Scientist: A tryptophan on a helix marks the site on our target, a CHAP domain-containing protein from Actinomycetes. The binder is a nanobody, and both chains are numbered sequentially.

Target: MQVASPGDGTAQGAIEWFQARIGDTSYQGLCEKAVENAWGTTGVWPSAIAHWKGAVRAGKAHTDGSTPPKGAFVYWDISRYGHVGIADGKGGFYATSVNGAIGHANSLSYFDNYLGWSDPQVPAS

Starting nanobody: EVQLQASGGGLVQAGGSLRLSCAASRSISEFLAMGWYRQAPGKQRELVASISDEGETYYPDSVKGRFAISRDNAENTVYLQMNSLKPEDTAVYYCNTWLTLREQFWGQGTQVTVSS

Co-folded model of the target and the binder:
């Protein structure tokens, strides 16, 4: 049985990347870097807001209230740079700034001003 | 509230061109993004062109090089120039806009039919 590896470019790998780092404070202020590293990339987007705008431009943004699938990016408008996390597929998510560190929350309402979710692999253009 | 009026659809022979227009009820300089989508019968609606508030454009591979989106802020209108049309481009075309990071508005569709 082959299991996903953290950062291996799959939804399960992204989840495992975050799970291995629950409590890690070194990504505070670096939410976009965390979700990119979880998906096995780096340096694609300068911020969560830029990532969301890229999803909008590419037609990959979802604001219809649907439950984000496992591994999807989930976004909030809660700072100048925005905030982003990785959906767990069950209505919750992993992100930075959950009790001051990488953490898991059971509901997207944990943060204010939820924008929506995007498919993985948003083109940077 | 934003109202969008799409027009310019019609019947055209394969290889032909059409220009679609989308007139907005308020200044398009206020929008974060504007775009054109299409939906063929039995298919999901798909993006075919977008333009950001900074003028960046995006096209999927299926239309890249054949379609061009532009805007005219003075006329509050976004255009889609469609060249080298193929029967596969037959669909209802919709314009949309993002007023904010979250608020989308859609126009009524305009039918484009490309005969072989």

How do they meet?

Colleague: Every structure and binding outcome here is predicted from computer models, with nothing measured. The nanobody's CDR3 loop lies against that tryptophan, the target's Trp52, while CDR2 meets the target's Arg57 along the same helix. Each round mutates the parent, meaning the best nanobody so far.

Scientist: Round one pairs Ile28 to Leu with Leu101 to Ile. Ile28 has no lasting contact, while Leu101 touches the target's Trp52, Lys53, Asp77 and Leu115, and its backbone hydrogen-bonds to Trp52. Keep or toss?

Colleague: Toss; predicted binding worsens sharply, with no reliable pose. Isoleucine branches closer to the backbone than leucine and may fit poorly at 101, though either mutation could be responsible.

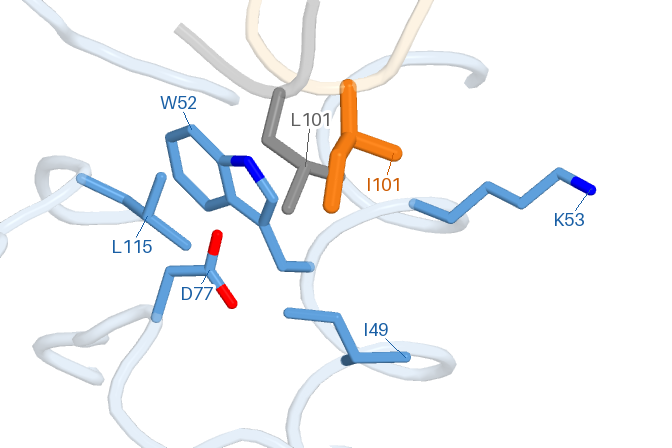
Leu101 to Ile near the target's Trp52 and Leu115, with the old side chain gray, the new one orange and target residues blue. Each close-up shows one of several predicted models, with close polar atoms joined by dashes; only those that persist from model to model count as bonds in the text.

Scientist: Now Ser52 to Asp with Glu56 to Ile. The serine has no consistent partner, and the glutamate forms a salt bridge with the target's Arg57. True or false: this variant would outperform the parent.

Colleague: True, it is predicted to, and it becomes the parent. Asp52 takes over the salt bridge, and both new residues rest against Arg57. Arginine has a charged tip and a hydrocarbon stem, so an acid plus a hydrophobic neighbor plausibly suits it. The credit belongs to the pair.

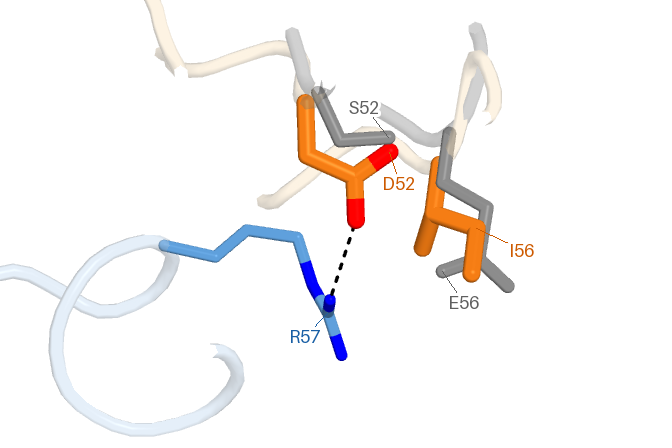
Ser52 to Asp and Glu56 to Ile beside the target's Arg57.

Scientist: Leu101 currently contacts the target's Trp52, Asp77 and Leu115. Up, down or flat: how does Leu101 to Thr affect binding?

Colleague: Far down, in the prediction. Threonine retains the backbone hydrogen bond and touches Trp52 and Leu115, but loses Asp77. The binder's Glu54 gains a salt bridge to the target's Lys53, which doesn't compensate. A shorter, more polar side chain probably covers this hydrophobic patch less well.

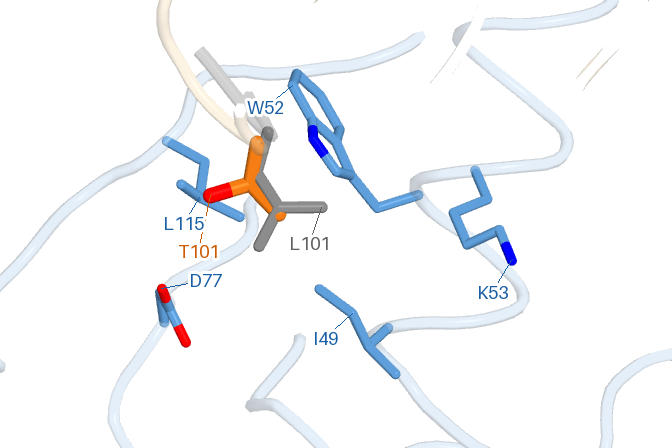
Leu101 to Thr with the target's Trp52, Asp77 and Leu115.

Scientist: Tyr58 lies against the target's Arg57 and Ala58. Should I expect Tyr58 to Leu to boost binding?

Colleague: No, expect a steep decline. Leucine touches the same residues, and the binder's Tyr37 even reaches the target's Gly59, so the contacts don't explain it. Perhaps a flat aromatic ring lies against arginine better.

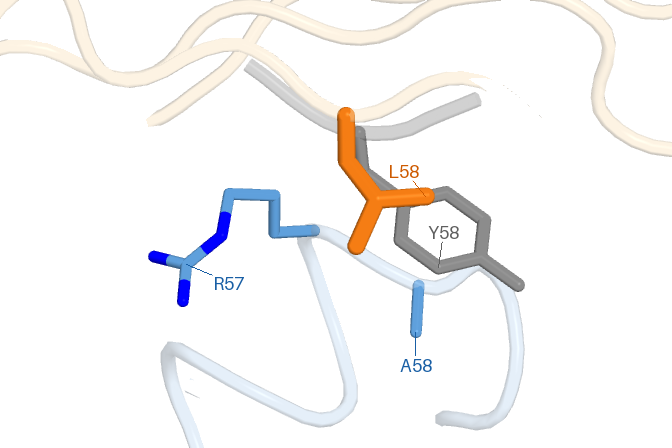
Tyr58 to Leu next to the target's Arg57 and Ala58.

Scientist: Trp98 spans the target's Trp52, Val56, Ala61 and Thr63. How would Trp98 to Asn change the interaction?

Colleague: It is predicted to weaken it greatly, leaving no trustworthy pose. A small polar amide presumably cannot replace a broad ring system over that largely nonpolar surface.

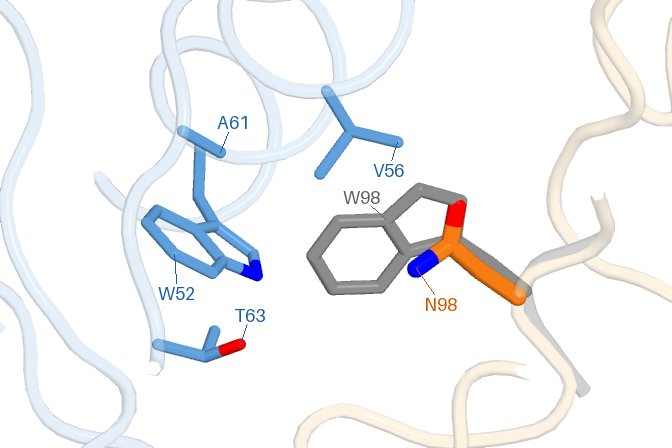
Trp98 to Asn, overlaid on the parent's pose, with the target's Trp52, Val56, Ala61 and Thr63.

Scientist: Take Tyr58 to Ile with Leu101 to Tyr. In the parent, Tyr58 covers the target's Arg57 and Ala58, and Leu101 meets its Trp52, Asp77 and Leu115. Keep or toss?

Colleague: Toss; computed binding is much worse, and no convincing arrangement emerges. Losing the ring at 58 and adding bulk at 101 could each contribute.

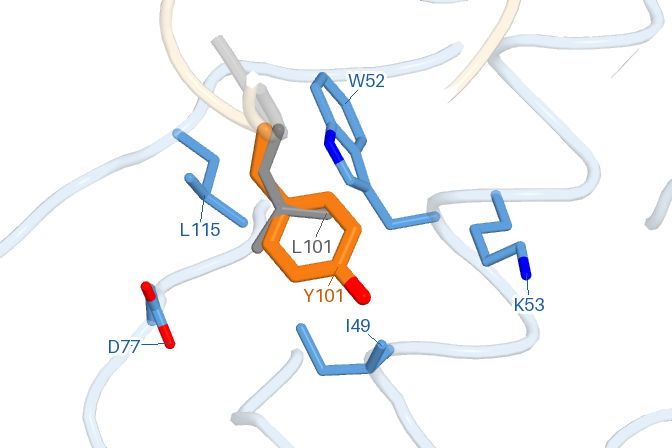
Leu101 to Tyr near the target's Trp52, Asp77 and Leu115.

Scientist: The binder's Asp53 forms a salt bridge with the target's Lys53. True or false: Asp53 to Glu would beat the parent.

Colleague: False, the two are predicted to roughly tie, so the parent stays. Glutamate makes the same bridge. The flexible lysine can probably accommodate either length of acid.

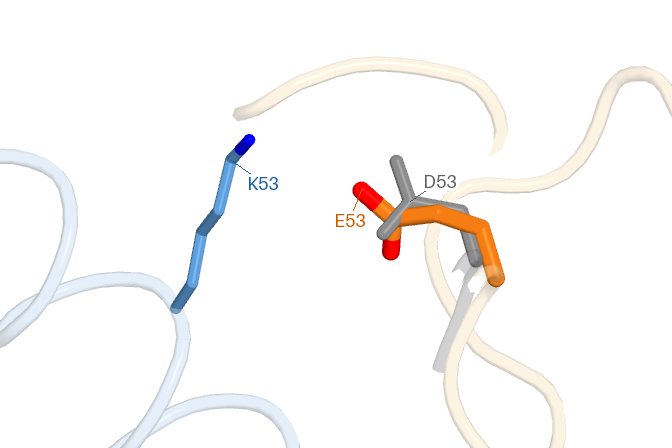
Asp53 to Glu facing the target's Lys53.

Scientist: Next come Tyr58 to Val, at the contact with the target's Arg57 and Ala58, and Leu101 to Ile, beside its Trp52, Asp77 and Leu115. Up, down or flat?

Colleague: Well down, by prediction, with no dependable pose. Both new side chains branch near the backbone and may fill their spaces poorly. Isoleucine at 101 has only appeared with another mutation, so its own effect is uncertain.

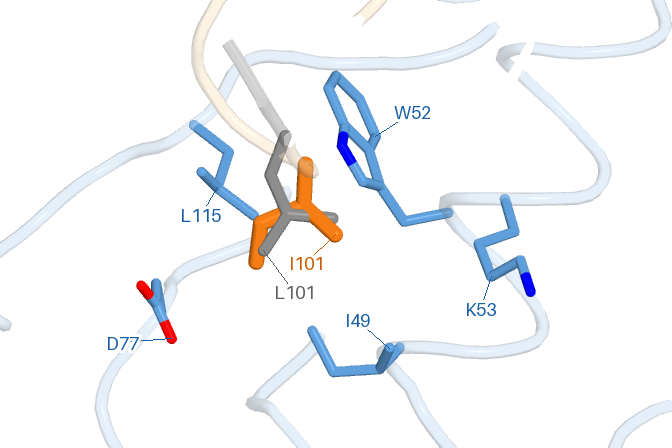
Leu101 to Ile among the target's Ile49, Trp52 and Leu115.

Scientist: Trp98 and Leu101 both touch the target's Trp52, the former also reaching Val56, Ala61 and Thr63, the latter Asp77 and Leu115. Should I expect a boost from Trp98 to Met with Leu101 to Trp?

Colleague: No, expect a large drop. The model finds no credible placement. Both replacements are hydrophobic, which suggests that shape matters too, although their effects can't be separated.

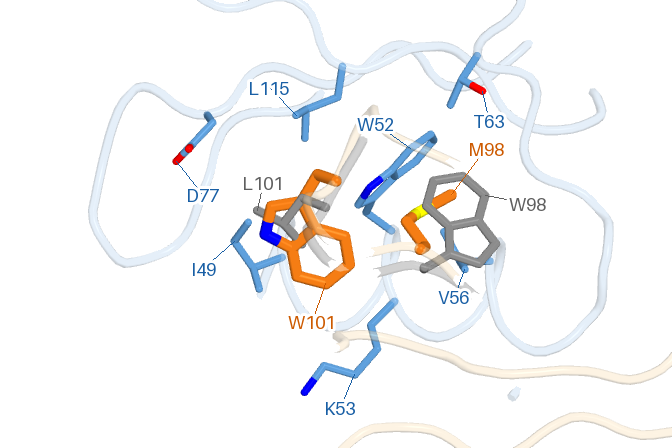
Trp98 to Met and Leu101 to Trp around the target's Trp52, Val56 and Leu115.

Scientist: Ser50 hydrogen-bonds to the backbone of the target's Arg57, and Leu101 still sits by its Trp52, Asp77 and Leu115. How would Ser50 to Met with Leu101 to Phe change things?

Colleague: They would weaken predicted binding considerably. Methionine touches Arg57 but loses the hydrogen bond. Phenylalanine keeps its backbone bond and meets the target's Ile49, Trp52, Lys53 and Leu115, and the binder's Glu54 bridges to Lys53. However, the binder's Trp98 loses Trp52. The two losses may outweigh the gains.

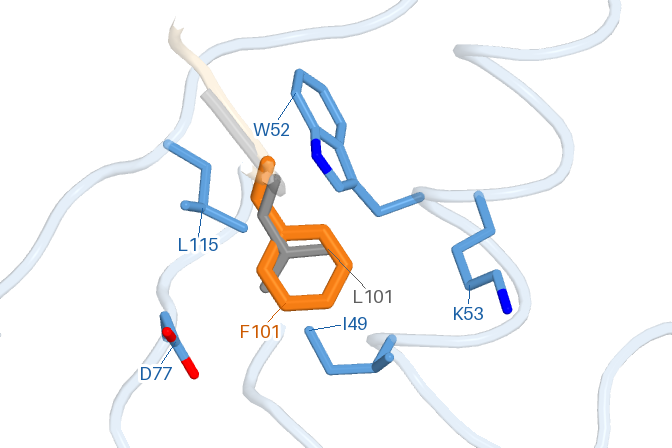
Leu101 to Phe with the target's Ile49, Trp52, Lys53 and Leu115.

Scientist: Ala33, in CDR1, only grazes the target's Val56. Ala33 to Val: keep or toss?

Colleague: Keep; predicted binding improves, making this the new parent. Valine now sits firmly against Val56, and the binder's Glu54 gains a salt bridge with the target's Lys53. The extra methyl groups probably fill a small hydrophobic gap.

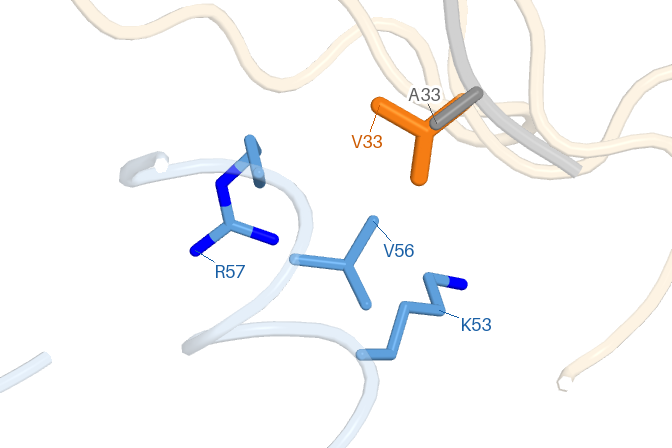
Ala33 to Val beside the target's Lys53, Val56 and Arg57.

Scientist: Arg102 hydrogen-bonds to the backbone of the target's Asn113 and Tyr114 and leans on its Leu115. True or false: Arg102 to Ile would outperform this parent.

Colleague: False, it is predicted to underperform. Isoleucine touches the target's Thr63 and Leu115, and the pose shifts. Its side chain cannot donate hydrogen bonds, so it likely gives up an anchor on that loop.

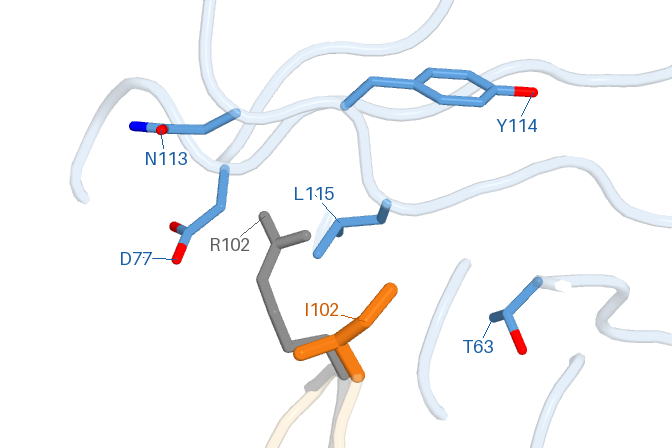
Arg102 to Ile near the target's Thr63, Asn113, Tyr114 and Leu115.

Scientist: Val33 rests on the target's Val56, and Ile56 on its Arg57. Up, down or flat for Val33 to Asp with Ile56 to Trp?

Colleague: Sharply down, as modelled. Both contacts persist, but the binder's Glu54 loses its salt bridge. Putting a charge against valine is probably costly, though the bulky tryptophan may share the blame.

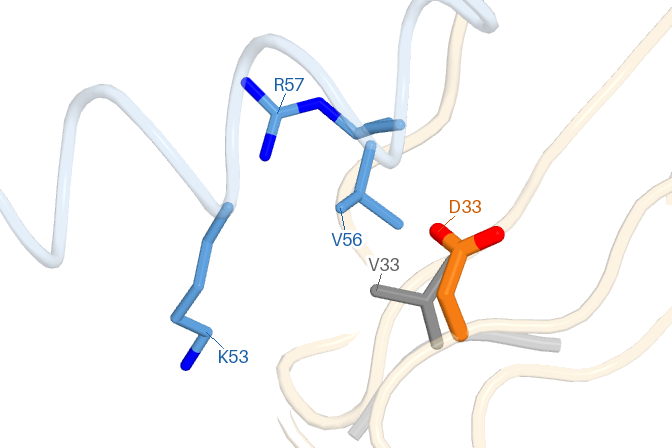
Val33 to Asp with the target's Lys53, Val56 and Arg57.

Scientist: Glu54 pairs with the target's Lys53, while Leu101 now contacts its Ile49, Trp52 and Leu115. Should I expect Glu54 to Tyr with Leu101 to Phe to help?

Colleague: No, expect a major decline. Tyrosine hardly reaches Lys53. Phenylalanine keeps Ile49, Trp52 and the backbone bond but trades Leu115 for Lys53, and the binder shifts. The lost charge pair and the larger residue at 101 are both plausible causes.

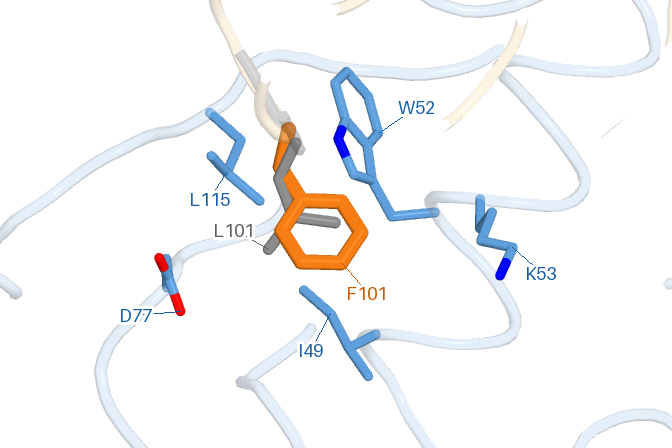
Leu101 to Phe amid the target's Ile49, Trp52, Lys53 and Leu115.

Scientist: How would Asp53 to Thr with Leu101 to Ser alter the interaction? The aspartate bridges to the target's Lys53, and the leucine covers its Ile49, Trp52 and Leu115.

Colleague: The prediction is much weaker binding. Threonine scarcely touches Lys53, and the binder's Glu54 loses its bridge too, although Asp52 picks one up. Serine keeps the backbone bond to Trp52 but packs only against Leu115. Reduced charge pairing and hydrophobic cover may both count.

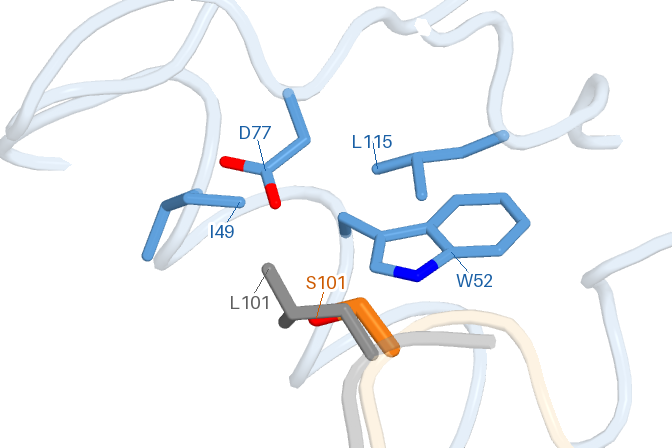
Leu101 to Ser by the target's Ile49, Trp52 and Leu115.

Scientist: Val33 to Phe changes the residue lying on the target's Val56. Keep or toss?

Colleague: Toss; modelled binding falls a long way. The ring reaches the target's Lys53, Val56 and Arg57, and the binder's Leu47 and Leu101 gain contacts. But the binder's Leu32 loses Lys53, and its Ser50 and Asp52 stop packing against Arg57. The ring seems too large, displacing its neighbors.

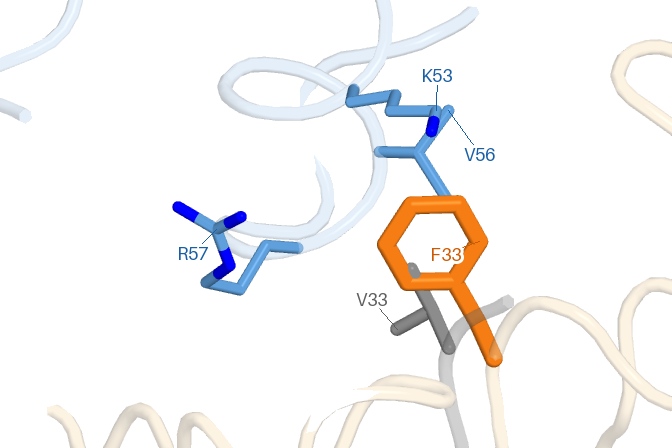
Val33 to Phe against the target's Lys53, Val56 and Arg57.

Scientist: Asp52 touches the target's Lys53 and bridges to its Arg57, while Tyr58 lies on Arg57 and Ala58. True or false: Asp52 to Glu with Tyr58 to Arg would beat the parent.

Colleague: False, it is predicted to fall far short, without a well-defined pose. The new arginine could repel the target's Arg57, and the longer acid might misplace the bridge. Neither is tested alone.

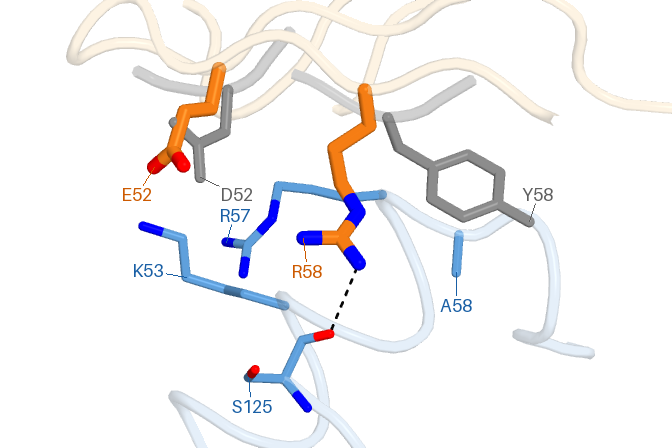
Asp52 to Glu and Tyr58 to Arg near the target's Lys53, Arg57 and Ala58.

Scientist: Consider Val33 to Thr, facing the target's Val56, with Tyr58 to Asp, facing its Arg57 and Ala58. Up, down or flat?

Colleague: Down, according to the prediction. Threonine still meets Val56. Aspartate touches Arg57 without a salt bridge and loses Ala58, and the binder's Glu54 loses its bridge. Both mutations reduce nonpolar surface, which may explain the decline.

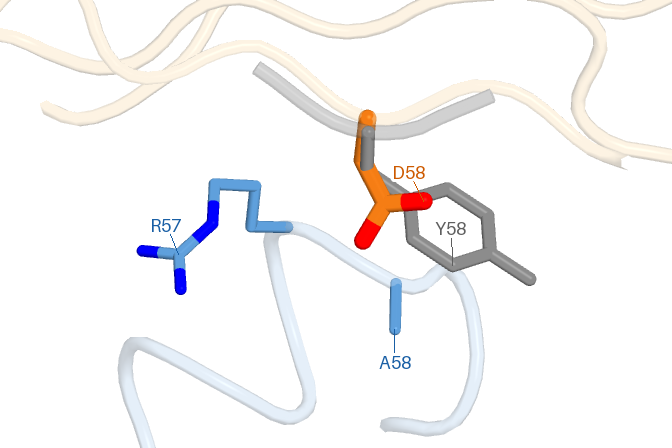
Tyr58 to Asp beside the target's Arg57 and Ala58.

Scientist: Which design comes out best overall?

Colleague: The one carrying Ala33 to Val, Ser52 to Asp and Glu56 to Ile. It is predicted to bind far better than the starting nanobody, with moderate confidence in the modelled interface.

Final nanobody: EVQLQASGGGLVQAGGSLRLSCAASRSISEFLVMGWYRQAPGKQRELVASIDDEGITYYPDSVKGRFAISRDNAENTVYLQMNSLKPEDTAVYYCNTWLTLREQFWGQGTQVTVSS

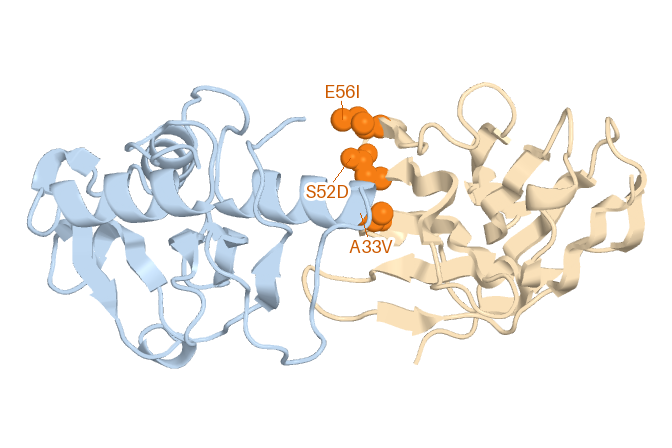
The whole final complex, with the target pale blue, the binder pale orange and side chains that differ from the start as orange spheres.

Scientist: What does this target want from a binder?

Colleague: The predictions favor fitted hydrophobic side chains along its helix, with acids facing the basic residues. Around the target's Trp52, that means the broad ring of Trp98 and a leucine at 101. Against its Val56, valine at binder position 33 does better than alanine or phenylalanine.

The target's Arg57 is best served by Asp52 and Ile56 together, with Tyr58 alongside and Ser50 bonding to its backbone. Its Lys53 pairs with acids at binder positions 53 and 54, and either aspartate or glutamate suits 53. The backbone of its Asn113 and Tyr114 favors a hydrogen-bond donor like Arg102.

The predictions argue against small polar residues at 98 or 101, bulk at 33, and giving up the ring at 58. Aromatics at 101 and removal of the acids also fare badly, though only tested in combination. A substitute can touch as many target residues as the original and still be predicted to bind much worse.